# Editing a minibinder against a Legionella phage envelope protein

Target, a phage envelope protein from Legionella (possibly one domain of it): MQNTPSNIAIKIKDLCVARAKSPGDFTEFTNQLMALGVIRQTYDVLEDSLYFYSKDTMLYRLALSETTNKANQTKFIFGDSLDEARVKNAIENLDTKKLSVFEFHRELAQAGIVYVSVFLNMKTIYYFGQDGKYFLEKY

Starting binder: MELTILEVLQVIYGFLYWLKQGRVKNRPGFSEEEKEEIIKEQFEQMQKDSEEEAKKLEEELKQ

Modelled complex:
Amino acid sequence: MQNTPSNIAIKIKDLCVARAKSPGDFTEFTNQLMALGVIRQTYDVLEDSLYFYSKDTMLYRLALSETTNKANQTKFIFGDSLDEARVKNAIENLDTKKLSVFEFHRELAQAGIVYVSVFLNMKTIYYFGQDGKYFLEKY
Amino acid sequence: MELTILEVLQVIYGFLYWLKQGRVKNRPGFSEEEKEEIIKEQFEQMQKDSEEEAKKLEEELKQ
């Protein structure tokens, strides 16, 4: 194994770019991330950013604001409390093409979601609310 | 390690579509062919959404 921290970040980046360009299996992608040492992937809804963590290290961060050098994220009004039913409905509407990805992002914000964290070794997705509440689902 | 605006959006939007992909594969009432078509259509829509947003951001940055 010749993976250094900078090499791992490059591999995560290349994996994400490759998977974004080709439809693929969600389970395969999470297995590939785990093979690189990723145990948790977190989406920050306000920053519009993705973080990839090992147990002790933030391995890679990808954020639109760093690429644009401006806060070009759409300013959404965030809900004050977790609205689990609204999140689940928004996921269903995205699946049926009733929402664009931009609209889904807005629905997460309005439902009060601030982080979406995938715990890869437990195959569990956590949705964390502005009010400190959460719900989870297994995949 | 430098990514374009479009590439960053594709990765982020891809993650958002991923939140759904497992549910499509496990949905009762769809054949495997229907599931594959839905996933492909969602991916194509994600690409179009990413391209549209990238164009908007690039235009805004010129101002």

All structures and binding outcomes here are computed predictions, untested by experiment.

## Aromatic contacts and the interface rim

The first candidate carried W18→Q, in the binder's first helix, where tryptophan lay against target F26 and F29. Predicted binding was essentially unchanged, so the starting design remained the current lead. Glutamine reached the same phenylalanines, suggesting that they did not require an aromatic partner.

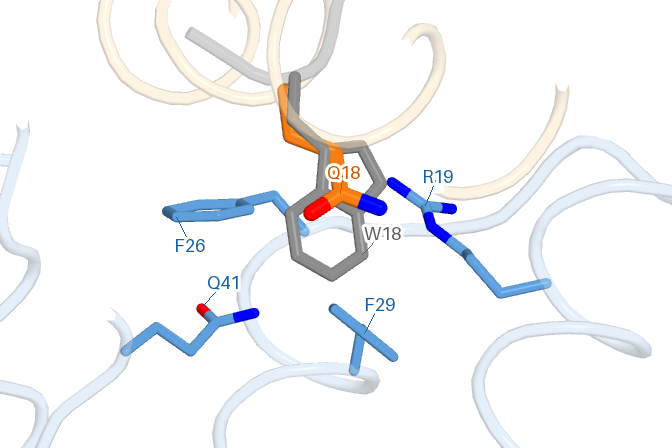
W18→Q beside target F26 and F29, with the old side chain gray, the new one orange and target residues blue. Throughout, dashed lines are the polar contacts of just the one model drawn; the discussion ignores those that don't recur across predictions.

I38→V shortened a second-helix residue that only grazed target D95. The modelled complex was about as stable, and the edit was dropped. Valine made no lasting contact, but there had probably been little to lose.

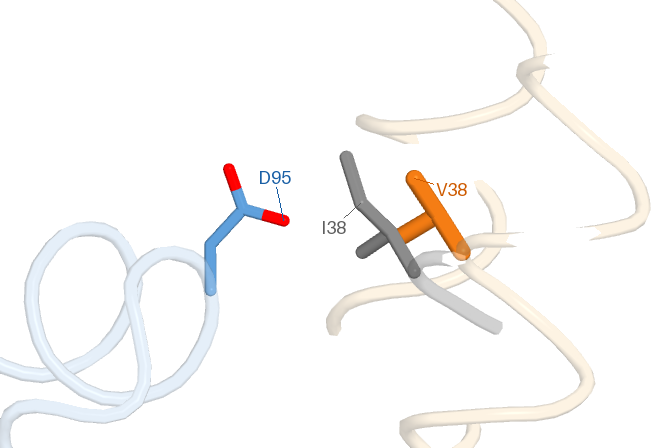
I38→V near target D95.

F43→Y added a hydroxyl to a second-helix ring resting on target A20 through P23. It made no clear difference to predicted binding and was not kept. Tyrosine hydrogen-bonded to the backbone of target K21 and S22 but packed less broadly, perhaps an even trade.

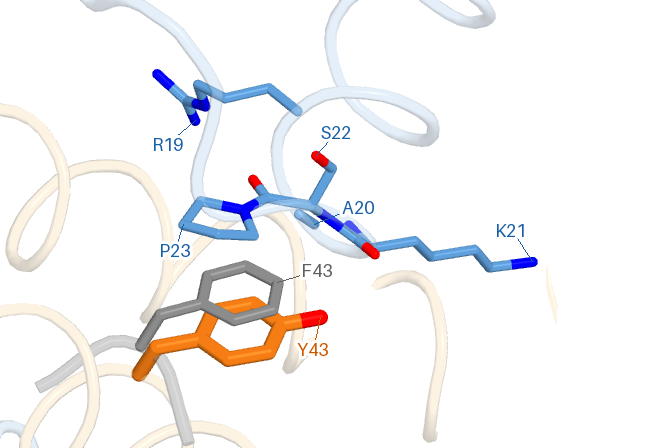
F43→Y with target R19 through P23.

E7→F and D49→L came together, replacing a glutamate salt-bridged to target K21 and an aspartate touching target V101. The pair was predicted to weaken binding and was discarded. F7 met target C16 and V17, and L49 met target F102, while binder L3 and I12 lost packing. The new hydrophobic contacts may have disturbed their neighbours, though neither edit could be blamed alone.

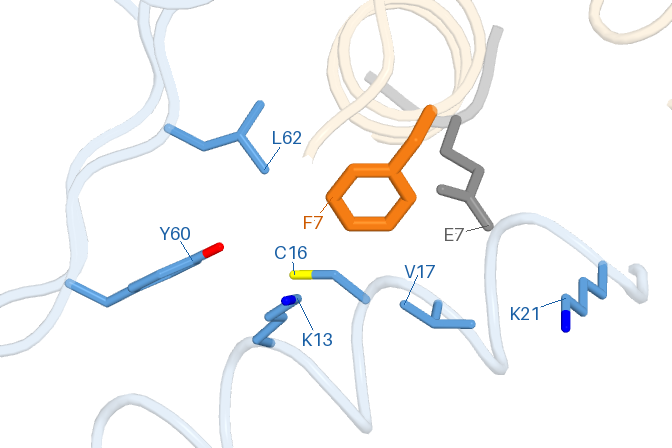
E7→F with target C16, V17 and K21.

W18→Y put a smaller ring at the position facing target F26 and F29. Predicted binding held level, and tryptophan stayed. Tyrosine kept both partners and added target T30, further suggesting a tolerant site.

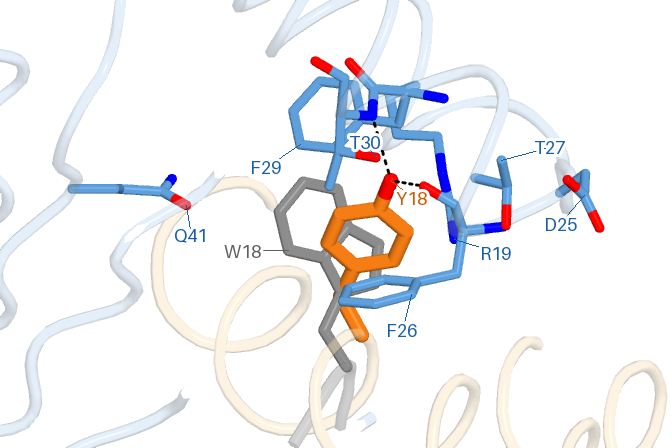
W18→Y with target F26, F29 and T30.

M1→S changed the binder's N-terminal residue, which lay on target A9, I10, K13 and Y60. Computed stability was similar, and the edit was set aside. Serine made only a backbone hydrogen bond to target K13, so the terminal packing appeared dispensable.

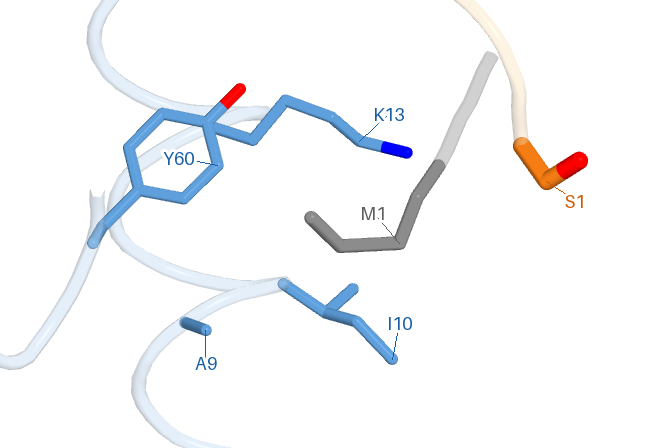
M1→S with target A9, I10, K13 and Y60.

E41→D shortened a second-helix acid that packed and paired with target K97. The current lead stood, with predicted binding much the same. Aspartate lost the packing but kept the salt bridge, probably the more useful part.

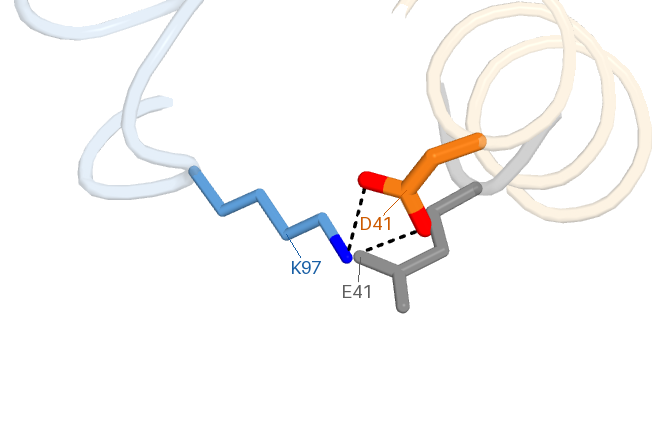
E41→D beside target K97.

## Along the first helix

The next candidate combined E7→S, at the partner of target K21, with L16→F, where leucine sat among target Y43, V101 and F104. Together they left predicted binding about even and were not retained. S7 had no persistent contact, while F16 left target V101 and reached H105, L108 and V116. The pocket seemed to accept a ring, although opposing effects could have cancelled.

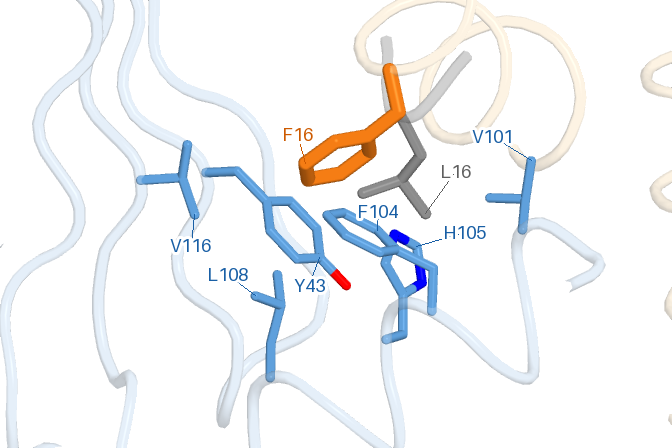
L16→F among target Y43, F104, H105, L108 and V116.

R23→N replaced an arginine that leaned on target I91 and formed a salt bridge with E137. Modelled stability hardly moved, and arginine stayed. Asparagine merely brushed target I91, implying that the bridge was not essential in this design.

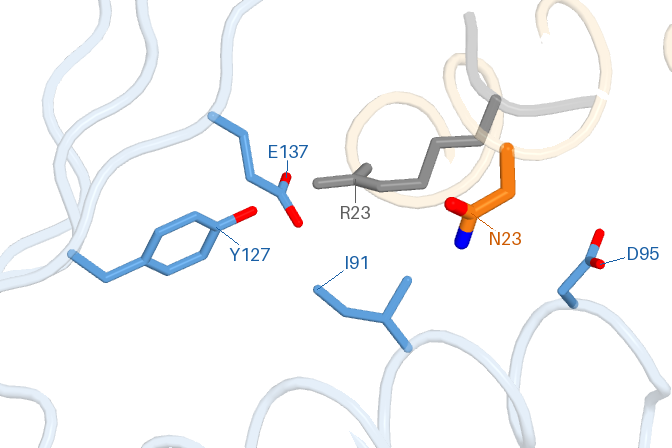
R23→N near target I91 and E137.

L16→Y revisited the pocket of target Y43, V101 and F104. It was predicted to be neutral and was dropped. Tyrosine exchanged target V101 for H105 as binder K25 and R27 lost salt bridges, so extra bulk apparently rearranged contacts without improving them.

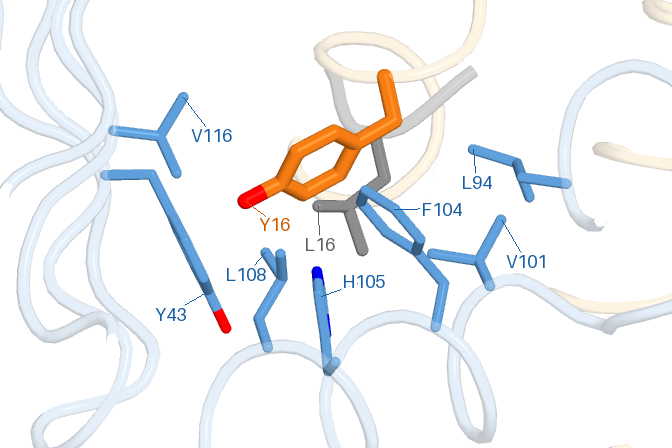
L16→Y with target Y43, V101, F104 and H105.

Q21→L removed an amide that hydrogen-bonded to the backbone of target G24 and F26 and packed on F26. Predicted binding stayed comparable, leaving the current lead in place. Leucine only skimmed target R19, so those bonds seemed to contribute little overall.

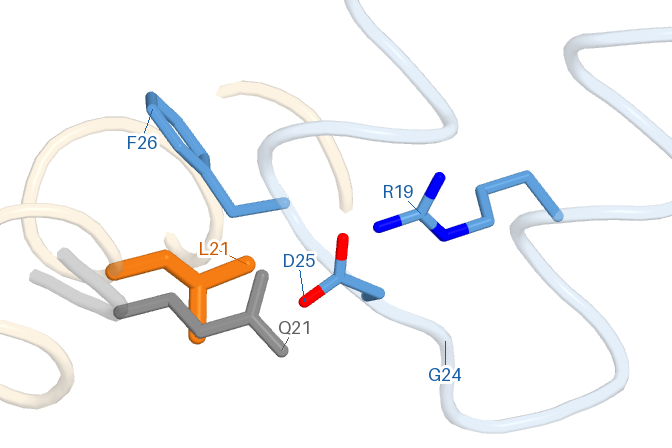
Q21→L near target R19, G24 and F26.

R23→K offered a different positive side chain to target I91 and E137. No real shift in stability was predicted, and the edit was not adopted. Lysine kept the bridge to target E137 but lost I91, consistent with the tolerance seen for asparagine.

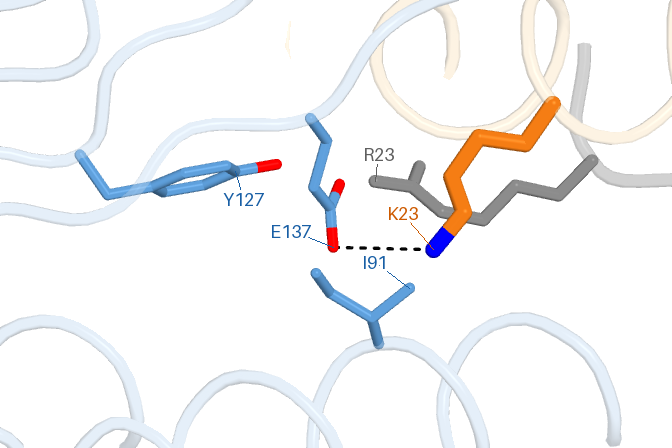
R23→K with target I91, Y127 and E137.

F15→W enlarged a ring seated on target strand residues Q41, Y43, L50, V116 and V118. Computed binding was no better or worse, and phenylalanine stayed. Tryptophan kept that packing and hydrogen-bonded to target Q41, a gain possibly offset by the loss of binder E7's salt bridge.

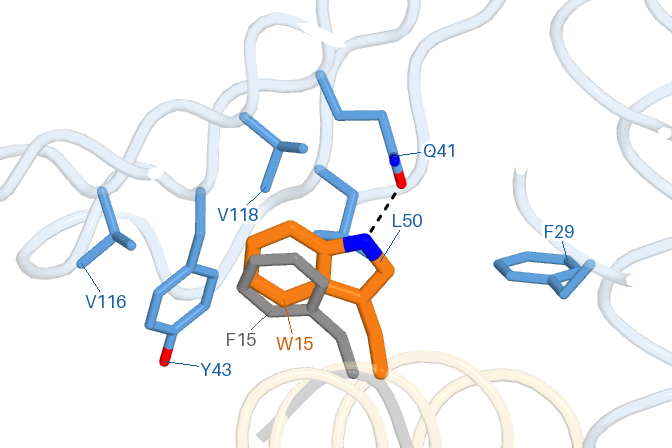
F15→W against target Q41, Y43, L50, V116 and V118.

## Target loops and the surface from L94 to H105

Q21→N shortened the amide bonded to the backbone of target G24 and F26. This was predicted to strengthen binding, and the candidate became the current lead. Asparagine itself held no steady contact, but binder L19 gained target Y127 and binder K20 gained L99 and F104, while other contacts disappeared. The binder may have settled differently. Because leucine had also given up the hydrogen bonds without benefit, the contacts did not fully explain the gain.

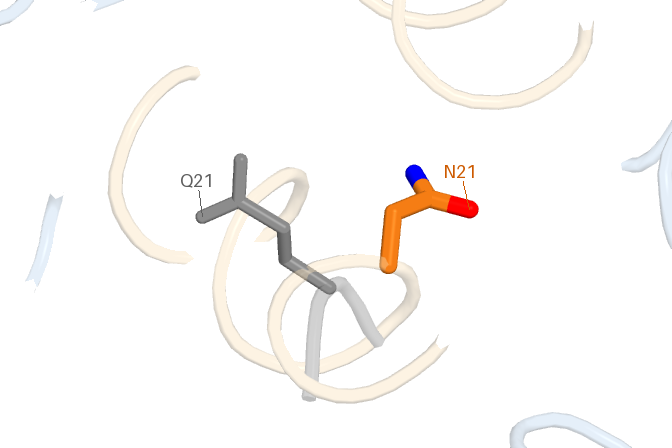
Q21→N, with the old binder laid onto the new pose and no target residue close enough to draw.

S50→N altered a second-helix serine with no regular target partner. Predicted binding matched the current lead's, and the edit was left out. Asparagine just reached target F102, and binder Y13 gained F102 and H105, perhaps balancing packing lost by binder M1 and I12.

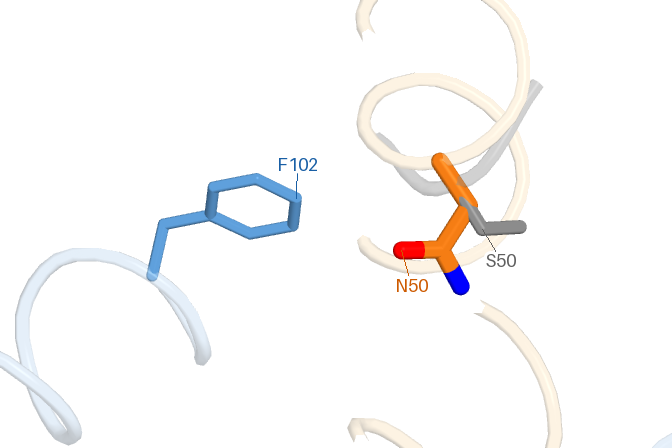
S50→N near target F102.

K20→M replaced a lysine that now lay against target L99 and F104. The edit was predicted to stabilize the complex greatly, making this candidate the current lead. Methionine packed on target L94 and D95, while binder L3, I12 and Y13 gained contacts and M1 and L19 lost some. A flexible, uncharged chain probably suited this leucine-rich surface because it avoided the cost of partly burying a charge.

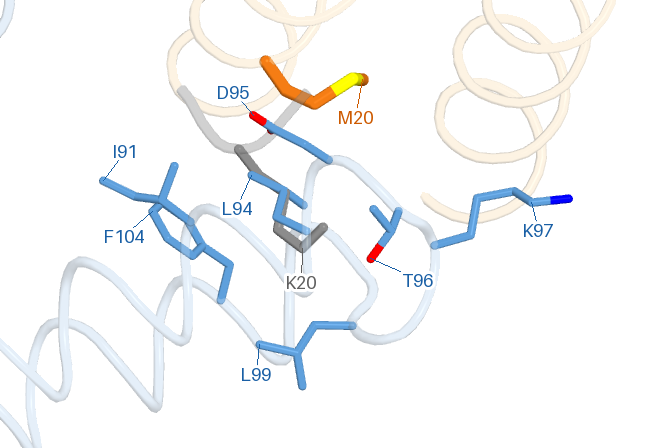
K20→M with target L94, D95, L99 and F104.

S50→N was then paired with E53→K; in the current lead, the serine grazed target F102 and the glutamate packed on it. The pair was predicted to strengthen binding and was carried forward. Both new side chains packed on target F102, binder Y13 gained D48, and binder Y17 and N21 hydrogen-bonded to the backbone of target P23. Fuller coverage of the ring may have helped. S50→N had been neutral on an earlier design and E53→K was never tried alone, so the credit could not be divided.

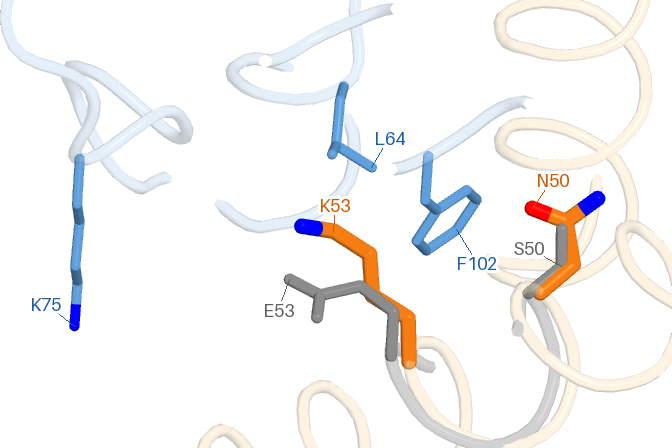
E53→K and S50→N with target L64, K75 and F102.

L16→F was combined with R23→Y. The leucine touched target Y43, V101, F104 and H105; the arginine by now packed on target I91 and D95, formed salt bridges with D95 and E137, and hydrogen-bonded to Y127. The pair was predicted to destabilize the complex severely and was rejected. F16 added target L108, but Y23 only packed on I91 and E137, and binder W18 and N21 lost their contacts with target P23. Losing arginine's expanded polar network, or crowding from the two rings, could have been responsible. Both positions had tolerated changes in the starting design, and neither edit was isolated here.

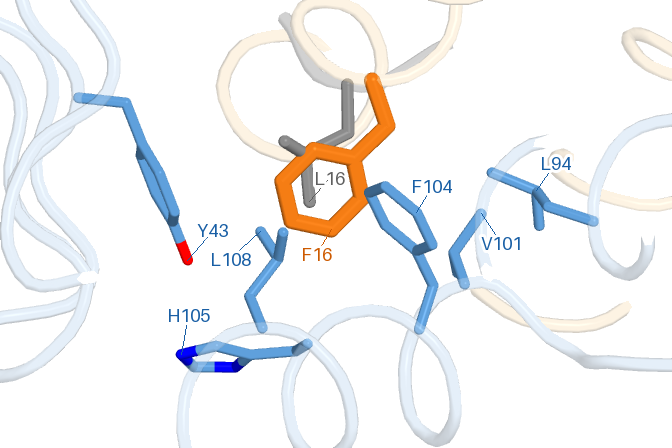
L16→F among target Y43, V101, F104, H105 and L108.

## The whole interface

The best design carried K20→M, Q21→N, S50→N and E53→K, and was predicted to bind far more strongly than the starting binder, with a confidently modelled interface.

Final binder: MELTILEVLQVIYGFLYWLMNGRVKNRPGFSEEEKEEIIKEQFEQMQKDNEEKAKKLEEELKQ

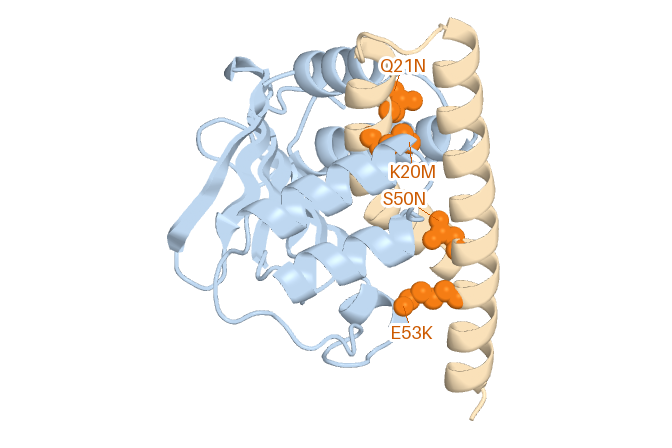
The final complex, with the target pale blue, the binder pale orange and side chains that differ from the start as orange spheres.

The predictions favored a largely hydrophobic first helix. Binder V8, V11 and I12 covered the area around target L62, an aromatic at 15 sat on the strands around Y43, and leucine sufficed at 16 beside target F104. These contacts persisted, although positions 8, 11 and 12 were never varied. The clearest preferences were methionine over lysine at binder position 20, beside target L94, and asparagine at 21, which ultimately bonded to the target backbone around G24. On the second helix, N50 and K53 together suited target F102, while an acid at 41 paired with target K97.

Binder positions 1, 18, 38 and 43 tolerated the substitutions tried, and extra ring size or an added hydrogen bond did not by itself improve predicted binding. The predictions argued against lysine at 20, against replacing the acids at 7 and 49 together with hydrophobic residues, and against pairing F16 with Y23 where binder R23 engaged target D95, Y127 and E137.